# Substitutions in a minibinder against YhbY

The target is the ribosome assembly RNA-binding protein YhbY from Lactobacillales.

Target sequence: MSKNLSGKQKQFFKKRAHPLKPIVQIGKNGISTEVLEDIDRVLAKRELIKISILQNSDETNETVKEALESIGAIVISQIGRISIVFRVASEPKYRDVSAAYFETFGEGIDHDN

Starting binder: SEEEVEALEKEVLKFAKENFGGKFVKIVKRLIKRQKAKSKGNKEEYKAFLRLLMKFAIRRAAVLKELQ

A model of the two together, with the target as the first chain:
């Protein structure tokens, strides 16, 4: 949690995330190299996603958040076992959510990772 | 070799410290510790993980530089 987003900034992401379903599930094997590679691949094209921690996982919201921050993502919120995760895409052509964010707020996101 | 693993680990931490804040360095250290334990002495798995972390860090630093 390096950037302290305002309530309005968090709501921007939460509104866009509301209709999304988790597309990555963290199960029994927890955070592994393979899981991190999968999340990285997804975030490269879909800047805003939901990740779920399955009931059979030993991971906590804290351990998942730290892992996500290690790959440069921002955890917008965590509700129950669901994390709303944002990362600016490396390739400008995939910067849909981040472009809308910058247009709305006129500023970058501080990544004190 | 053990020397190669130690050198790579140091490179990851050095790059993180030089390009990001101390909070990020702490996060990387904790993740490394957890992965080192999960690898159970499997040097090749641990090296692959360290290379992945370095890849993430380099790409993130480039993106942040571009957005400035």
């Amino acid at each position: 949690m390096s950037k302290n987003l305002s309530g309005k900034q968090k709501q921007f992401f939460k509104k866009r995330a509301h209709p999304l379903k988790p597309i990555v599930q963290i199960g029994k094997n927890g955070i592994s190299t393979e899981v991190l590679e999968d999340i990285d691949r997804v975030l490269a094209k879909r800047e805003l996603i939901k990740i779920s921690i399955l009931q059979n996982s030993d991971e906590t919201n804290e351990t998942v958040k730290e892992a996500l921050e290690s790959i440069g993502a921002i955890v917008i919120s965590q509700i129950g076992r669901i994390s709303i995760v944002f990362r600016v895409a490396s390739e400008p052509k995939y910067r849909d959510v981040s472009a809308a964010y910058f247009e709305t707020f006129g500023e970058g996101i501080d990544h004190d990772n | 070799s053990e020397e190669e693993v130690e050198a790579l680990e140091k490179e990851v931490l050095k790059f993180a410290k030089e390009n990001f804040g101390g909070k990020f360095v702490k996060i990387v250290k904790r993740l490394i510790k957890r992965q080192k334990a999960k690898s159970k002495g499997n040097k090749e798995e641990y090296k692959a993980f360290l290379r992945l972390l370095m890849k993430f860090a380099i790409r993130r630093a480039a993106v942040l530089k571009e957005l400035q």

Every structure here is computed, and every binding outcome is a prediction from those models rather than a measurement.

## 1. K38V + R59M

K38V + R59M is predicted to reduce affinity. In the starting binder, K38 on helix 2 hydrogen-bonds to the backbone of target N29 and I31, while R59 on helix 3 forms a salt bridge with target D40, close to the like-charged R87. Neither new side chain can make those polar contacts. The mutant cannot be placed reliably on the target, and the blame could lie with either substitution.

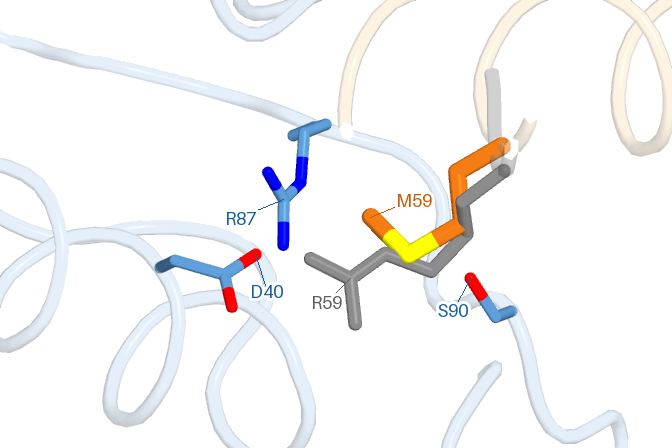
R59M beside target D40, R87 and S90, with the old side chain gray, the new one orange and target residues blue. Dashes in these pictures mark polar contacts in a single prediction; the description keeps to bonds found in a majority of the models.

## 2. K23Q + R34Q

K23Q + R34Q is a probable impairment. On binder helix 2, K23 rests against target M1, and R34 lies on target T63 while pairing with E59. Glutamine cannot keep that salt bridge, a plausible cost, but the mutant's placement is uncertain and the two effects cannot be separated.

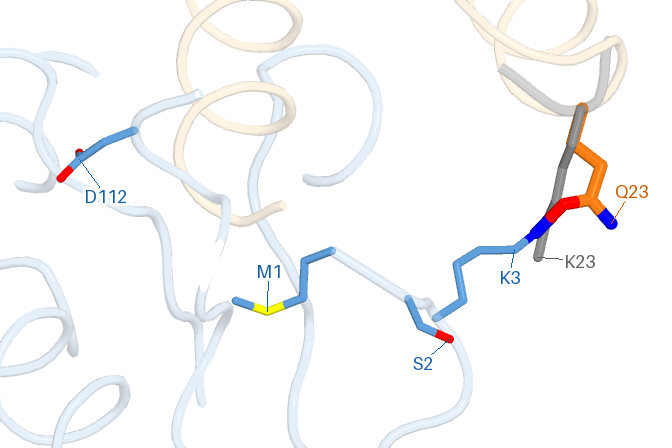
K23Q with target M1, S2, K3 and D112.

## 3. R34E

When R34E is applied, binding is expected to weaken. Again no dependable complex emerges. Glutamate puts a negative charge where arginine paired with target E59, so attraction probably turns into repulsion.

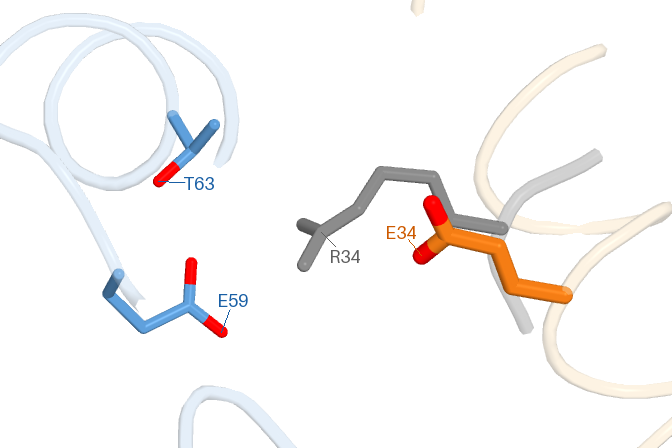
R34E with target E59 and T63.

## 4. F24L + F49Y

Where F24L + F49Y is made, predicted affinity slips. Binder F24 on helix 2 sits against target S70, and F49 on helix 3 only grazes target T33 and L36. Leucine shrinks the first side chain and tyrosine adds a hydroxyl to the second, but without a trustworthy binding mode neither can be singled out.

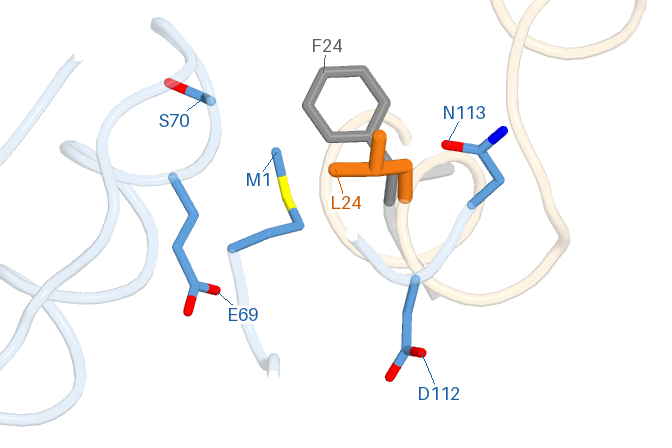
F24L with target M1, E69, S70, D112 and N113.

## 5. K38H + R60V

As a result of K38H + R60V, modelled affinity decreases sharply. Histidine may lack the reach for K38's hydrogen bonds to the target backbone, and valine is much shorter than R60, which extends from helix 3 to target G72. Both explanations are guesses, since the model settles on no convincing arrangement. The starting binder remains the working design.

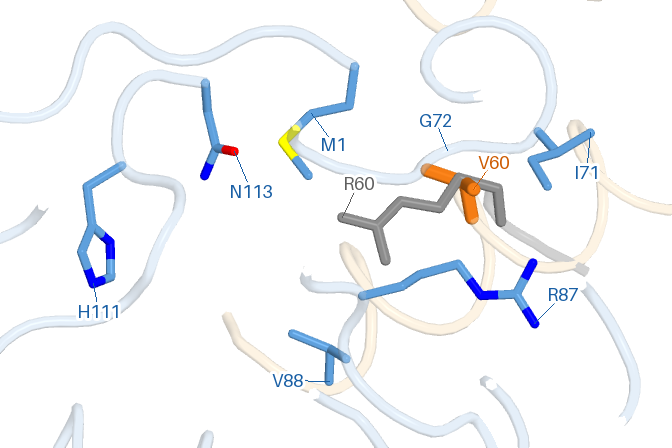
R60V with target M1, G72, R87 and H111, among others.

## 6. K23R + A48K

Under K23R + A48K, predicted affinity goes up. Binder R23 trades the lysine's contact with target M1 for salt bridges to E69 and D112, leaning on the latter, though it also nears the positive K65. On helix 3, where A48 had no consistent contact, K48 lies against target T33 and pairs with E34. Binder E45 now sits near that same glutamate.

Both substitutions offer positive charge to acidic residues, and either could account for the gain. This mutant becomes the working design.

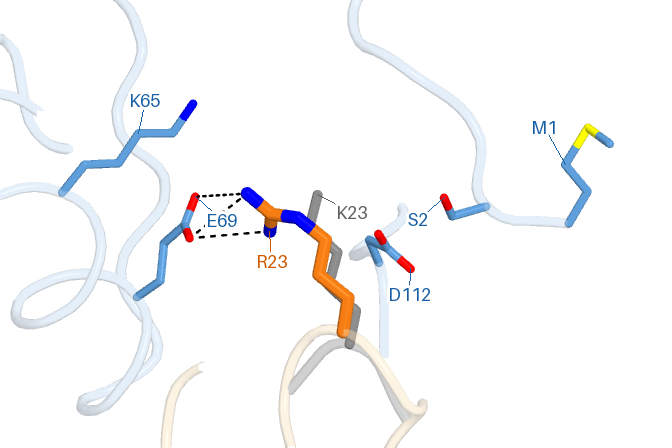
K23R with target M1, S2, K65, E69 and D112.

## 7. K38F

K38F is classed as affinity-reducing in the prediction. The hydrogen bonds to the backbone of target N29 and I31 disappear, and the ring merely brushes E59. With K38 changed on its own, the inference is firmer: this target loop favors a hydrogen-bond donor over hydrophobic bulk.

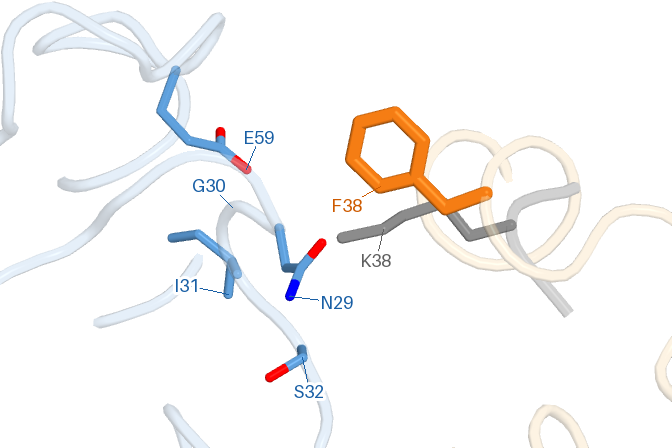
K38F with the target's N29 to S32 stretch and E59.

## 8. E45K

E45K is a probable wash. It removes the like-charge pairing between binder helix 3 and target E34, but K45 only skims target T33. Binder K38 also picks up a salt bridge to target E59. The contacts do not explain why these changes bring no gain, and the working design keeps E45.

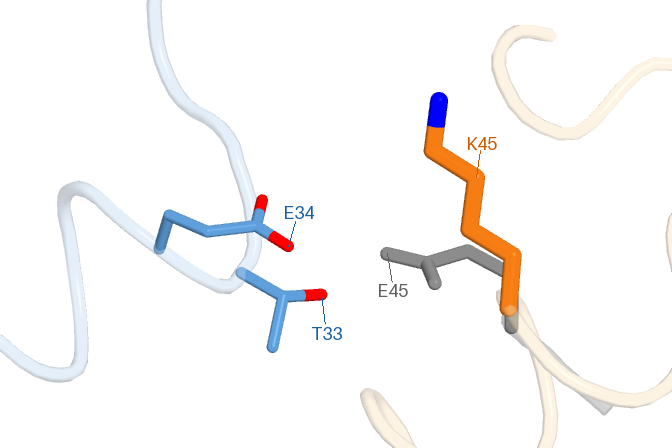
E45K with target T33 and E34.

## 9. Q35I

When Q35I is applied, binding is expected to strengthen greatly. Binder Q35 on helix 2 hardly reaches target I31, whereas isoleucine nestles against it. Elsewhere, binder K38 gains the salt bridge to target E59, and R23 stops leaning on target D112.

That K38 bridge also appears in the neutral E45K mutant, so the likelier source of the gain is the new hydrophobic contact between the isoleucines. Q35I joins the working design.

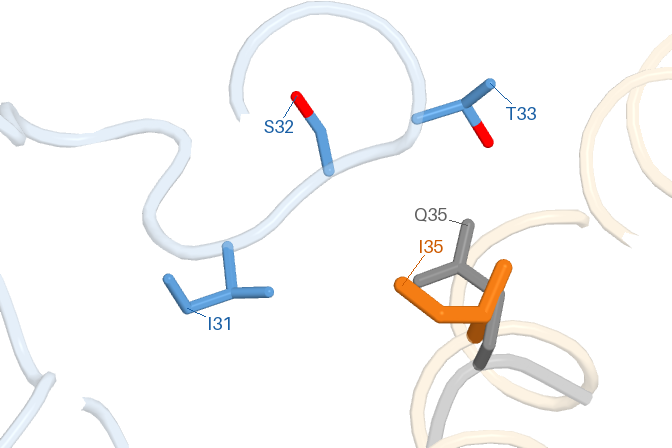
Q35I with target I31, S32 and T33.

## 10. R34N

Where R34N is made, computed affinity slips. Short, neutral asparagine gives up both the salt bridge to target E59 and the contact with T63, and finds no lasting replacement. Together with the glutamine and glutamate mutants, this suggests the position needs length and positive charge.

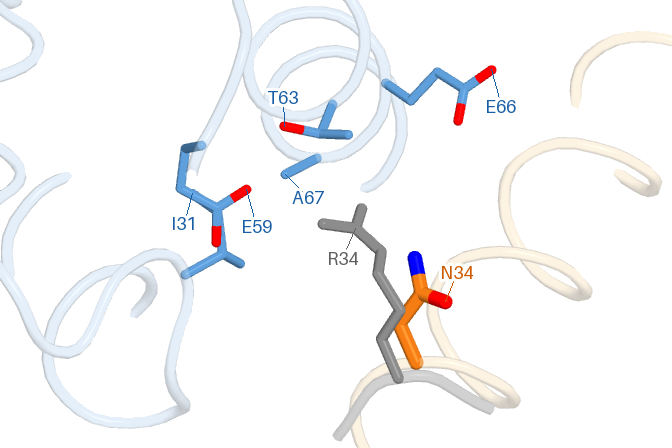
R34N with target I31, E59, T63, E66 and A67.

## 11. K38L

As a result of K38L, predicted affinity decreases steeply. Leucine loses the backbone hydrogen bonds and the salt bridge to target E59, leaving only a glancing touch on target I31. Binder I35 also loses its hold on that isoleucine, so K38 may anchor the neighboring hydrophobic contact too.

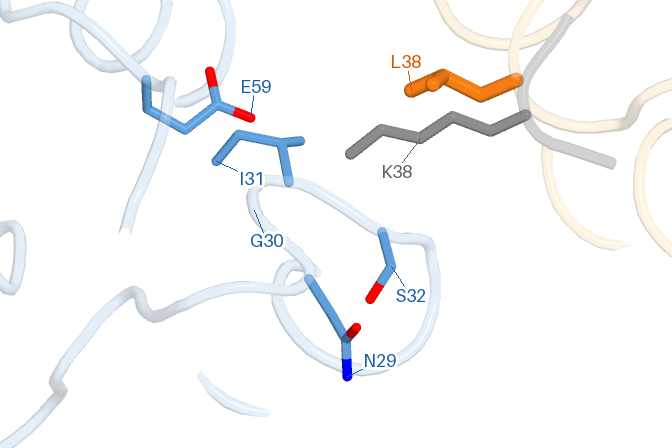
K38L with the target's N29 to S32 stretch and E59.

## 12. L31V

Under L31V, modelled affinity goes up. Binder L31 on helix 2 rests on target A67, while the smaller valine meets E66 and S70 on the same target helix. Binder R34 switches its salt bridge from target E59 to E66, and binder F56 loses contact with target L36.

Perhaps the shorter side chain lets the helices settle together better, although the contacts show a trade more than a clear gain. L31V enters the working design.

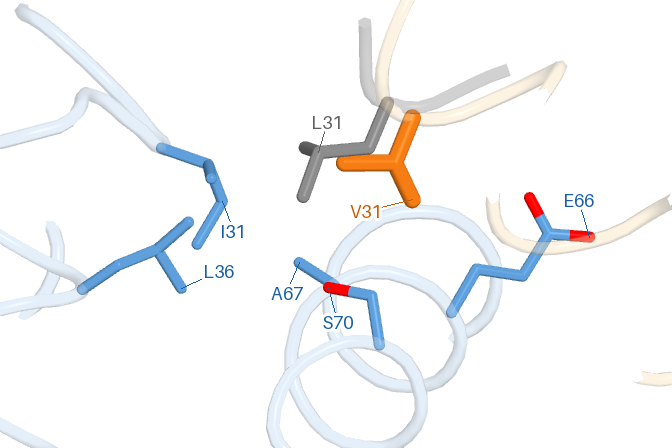
L31V with target I31, L36, E66, A67 and S70.

## 13. F49W

F49W comes out as affinity-reducing in the model. Where phenylalanine grazes target T33 and L36, tryptophan presses against both, plus I31 and S32. However, binder I35 loses target I31 and S32, and K38 loses its hydrogen bond to target N29. Binder I27 gains target S70, while R23 nears the like-charged target K65.

The larger ring seems to win its contacts by displacing more valuable ones, so F49 stays.

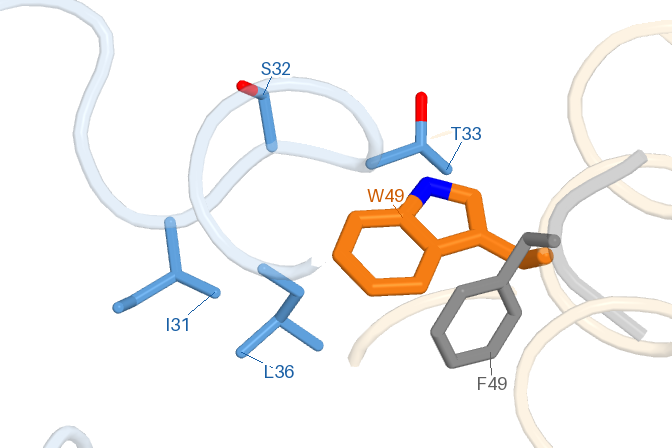
F49W with target I31, S32, T33 and L36.

## 14. F56Y

F56Y is a probable impairment. Binder F56 on helix 3 lies against target D40 and I71, and tyrosine keeps only I71. Binder L52 and L53 gain contacts with target L36 and S70 respectively, without making up the difference. The added hydroxyl may fit poorly here and nudge the helix aside.

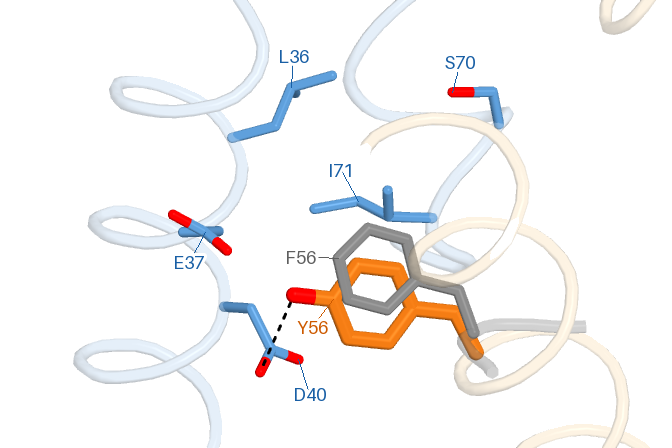
F56Y with target L36, E37, D40, S70 and I71.

## 15. L64E

When L64E is applied, binding is expected to strengthen. Binder L64 on helix 3, which originally met target H111, by now only brushes target M1, and glutamate has no persistent partner. The contacts do not explain the gain, though an exposed position may simply suit a charged residue. The working design takes L64E.

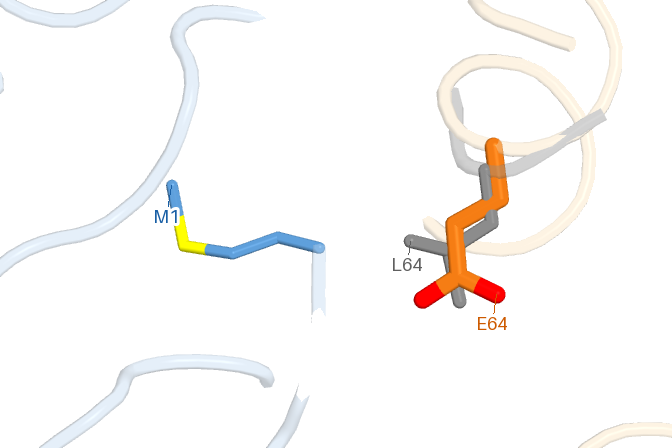
L64E with target M1.

## 16. F20L

Where F20L is made, predicted affinity slips. Neither residue at this helix 1 position makes a stable contact with the target, yet binder I35 loses target S32. The effect is presumably indirect, perhaps through the binder's own packing. F20 is retained.

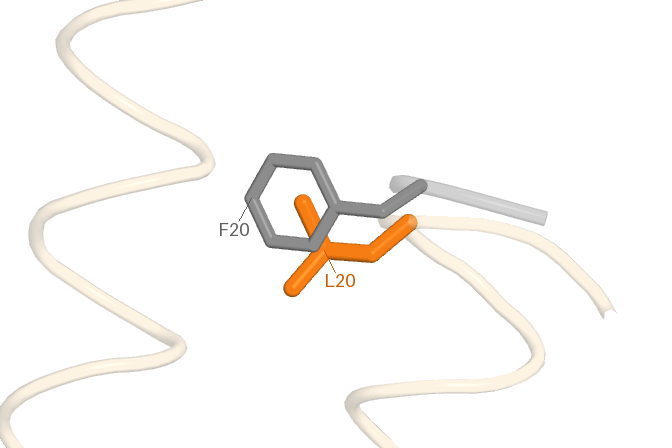
F20L, with no target residue close enough to be drawn.

## What the predictions favor against YhbY

The best design carries K23R + L31V + Q35I + A48K + L64E. Its interface is modelled with confidence, and it is predicted to bind far better than the starting binder.

Final binder: SEEEVEALEKEVLKFAKENFGGRFVKIVKRVIKRIKAKSKGNKEEYKKFLRLLMKFAIRRAAVEKELQ

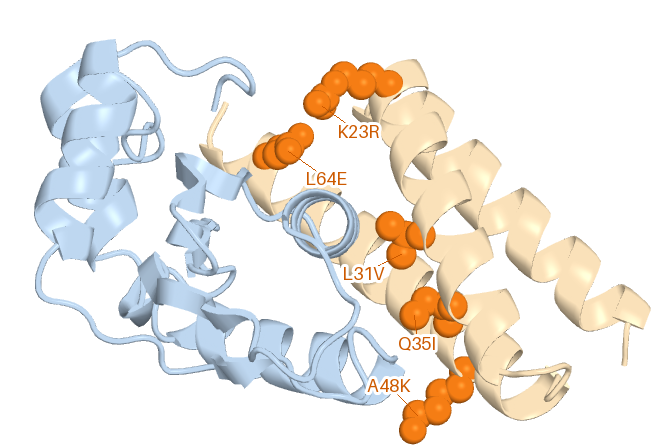
The final complex, with the target pale blue, the binder pale orange and side chains that differ from the start as orange spheres.

The predictions most clearly favor a pair on binder helix 2: hydrophobic I35 against target I31 and S32, and K38 bonding to the backbone of target N29 and I31 while pairing with E59. Along the target helix from T63 to S70, they favor compact V31 and long, positive R34, which joins binder R30 in pairing with target E66. Binder F24 and I27 add nonpolar contact there.

On binder helix 3, phenylalanine is preferred to tyrosine at 56, against target D40 and I71. The model also keeps salt bridges from binder R59 to target D40 and binder E66 to target R95, with binder V63 and L67 around target V88, though none of these four was tested alone. R23 and K48 help as a pair, but their initial salt bridges are absent from the final model, so their roles are less certain. Position 64 favors glutamate over leucine without any direct contact.

The changes to avoid, by these predictions, are replacing K38 with a hydrophobic residue, shortening or reversing the charged side chain at 34, enlarging the rings at 49 and 56, and shrinking F20, even though it lies away from the interface.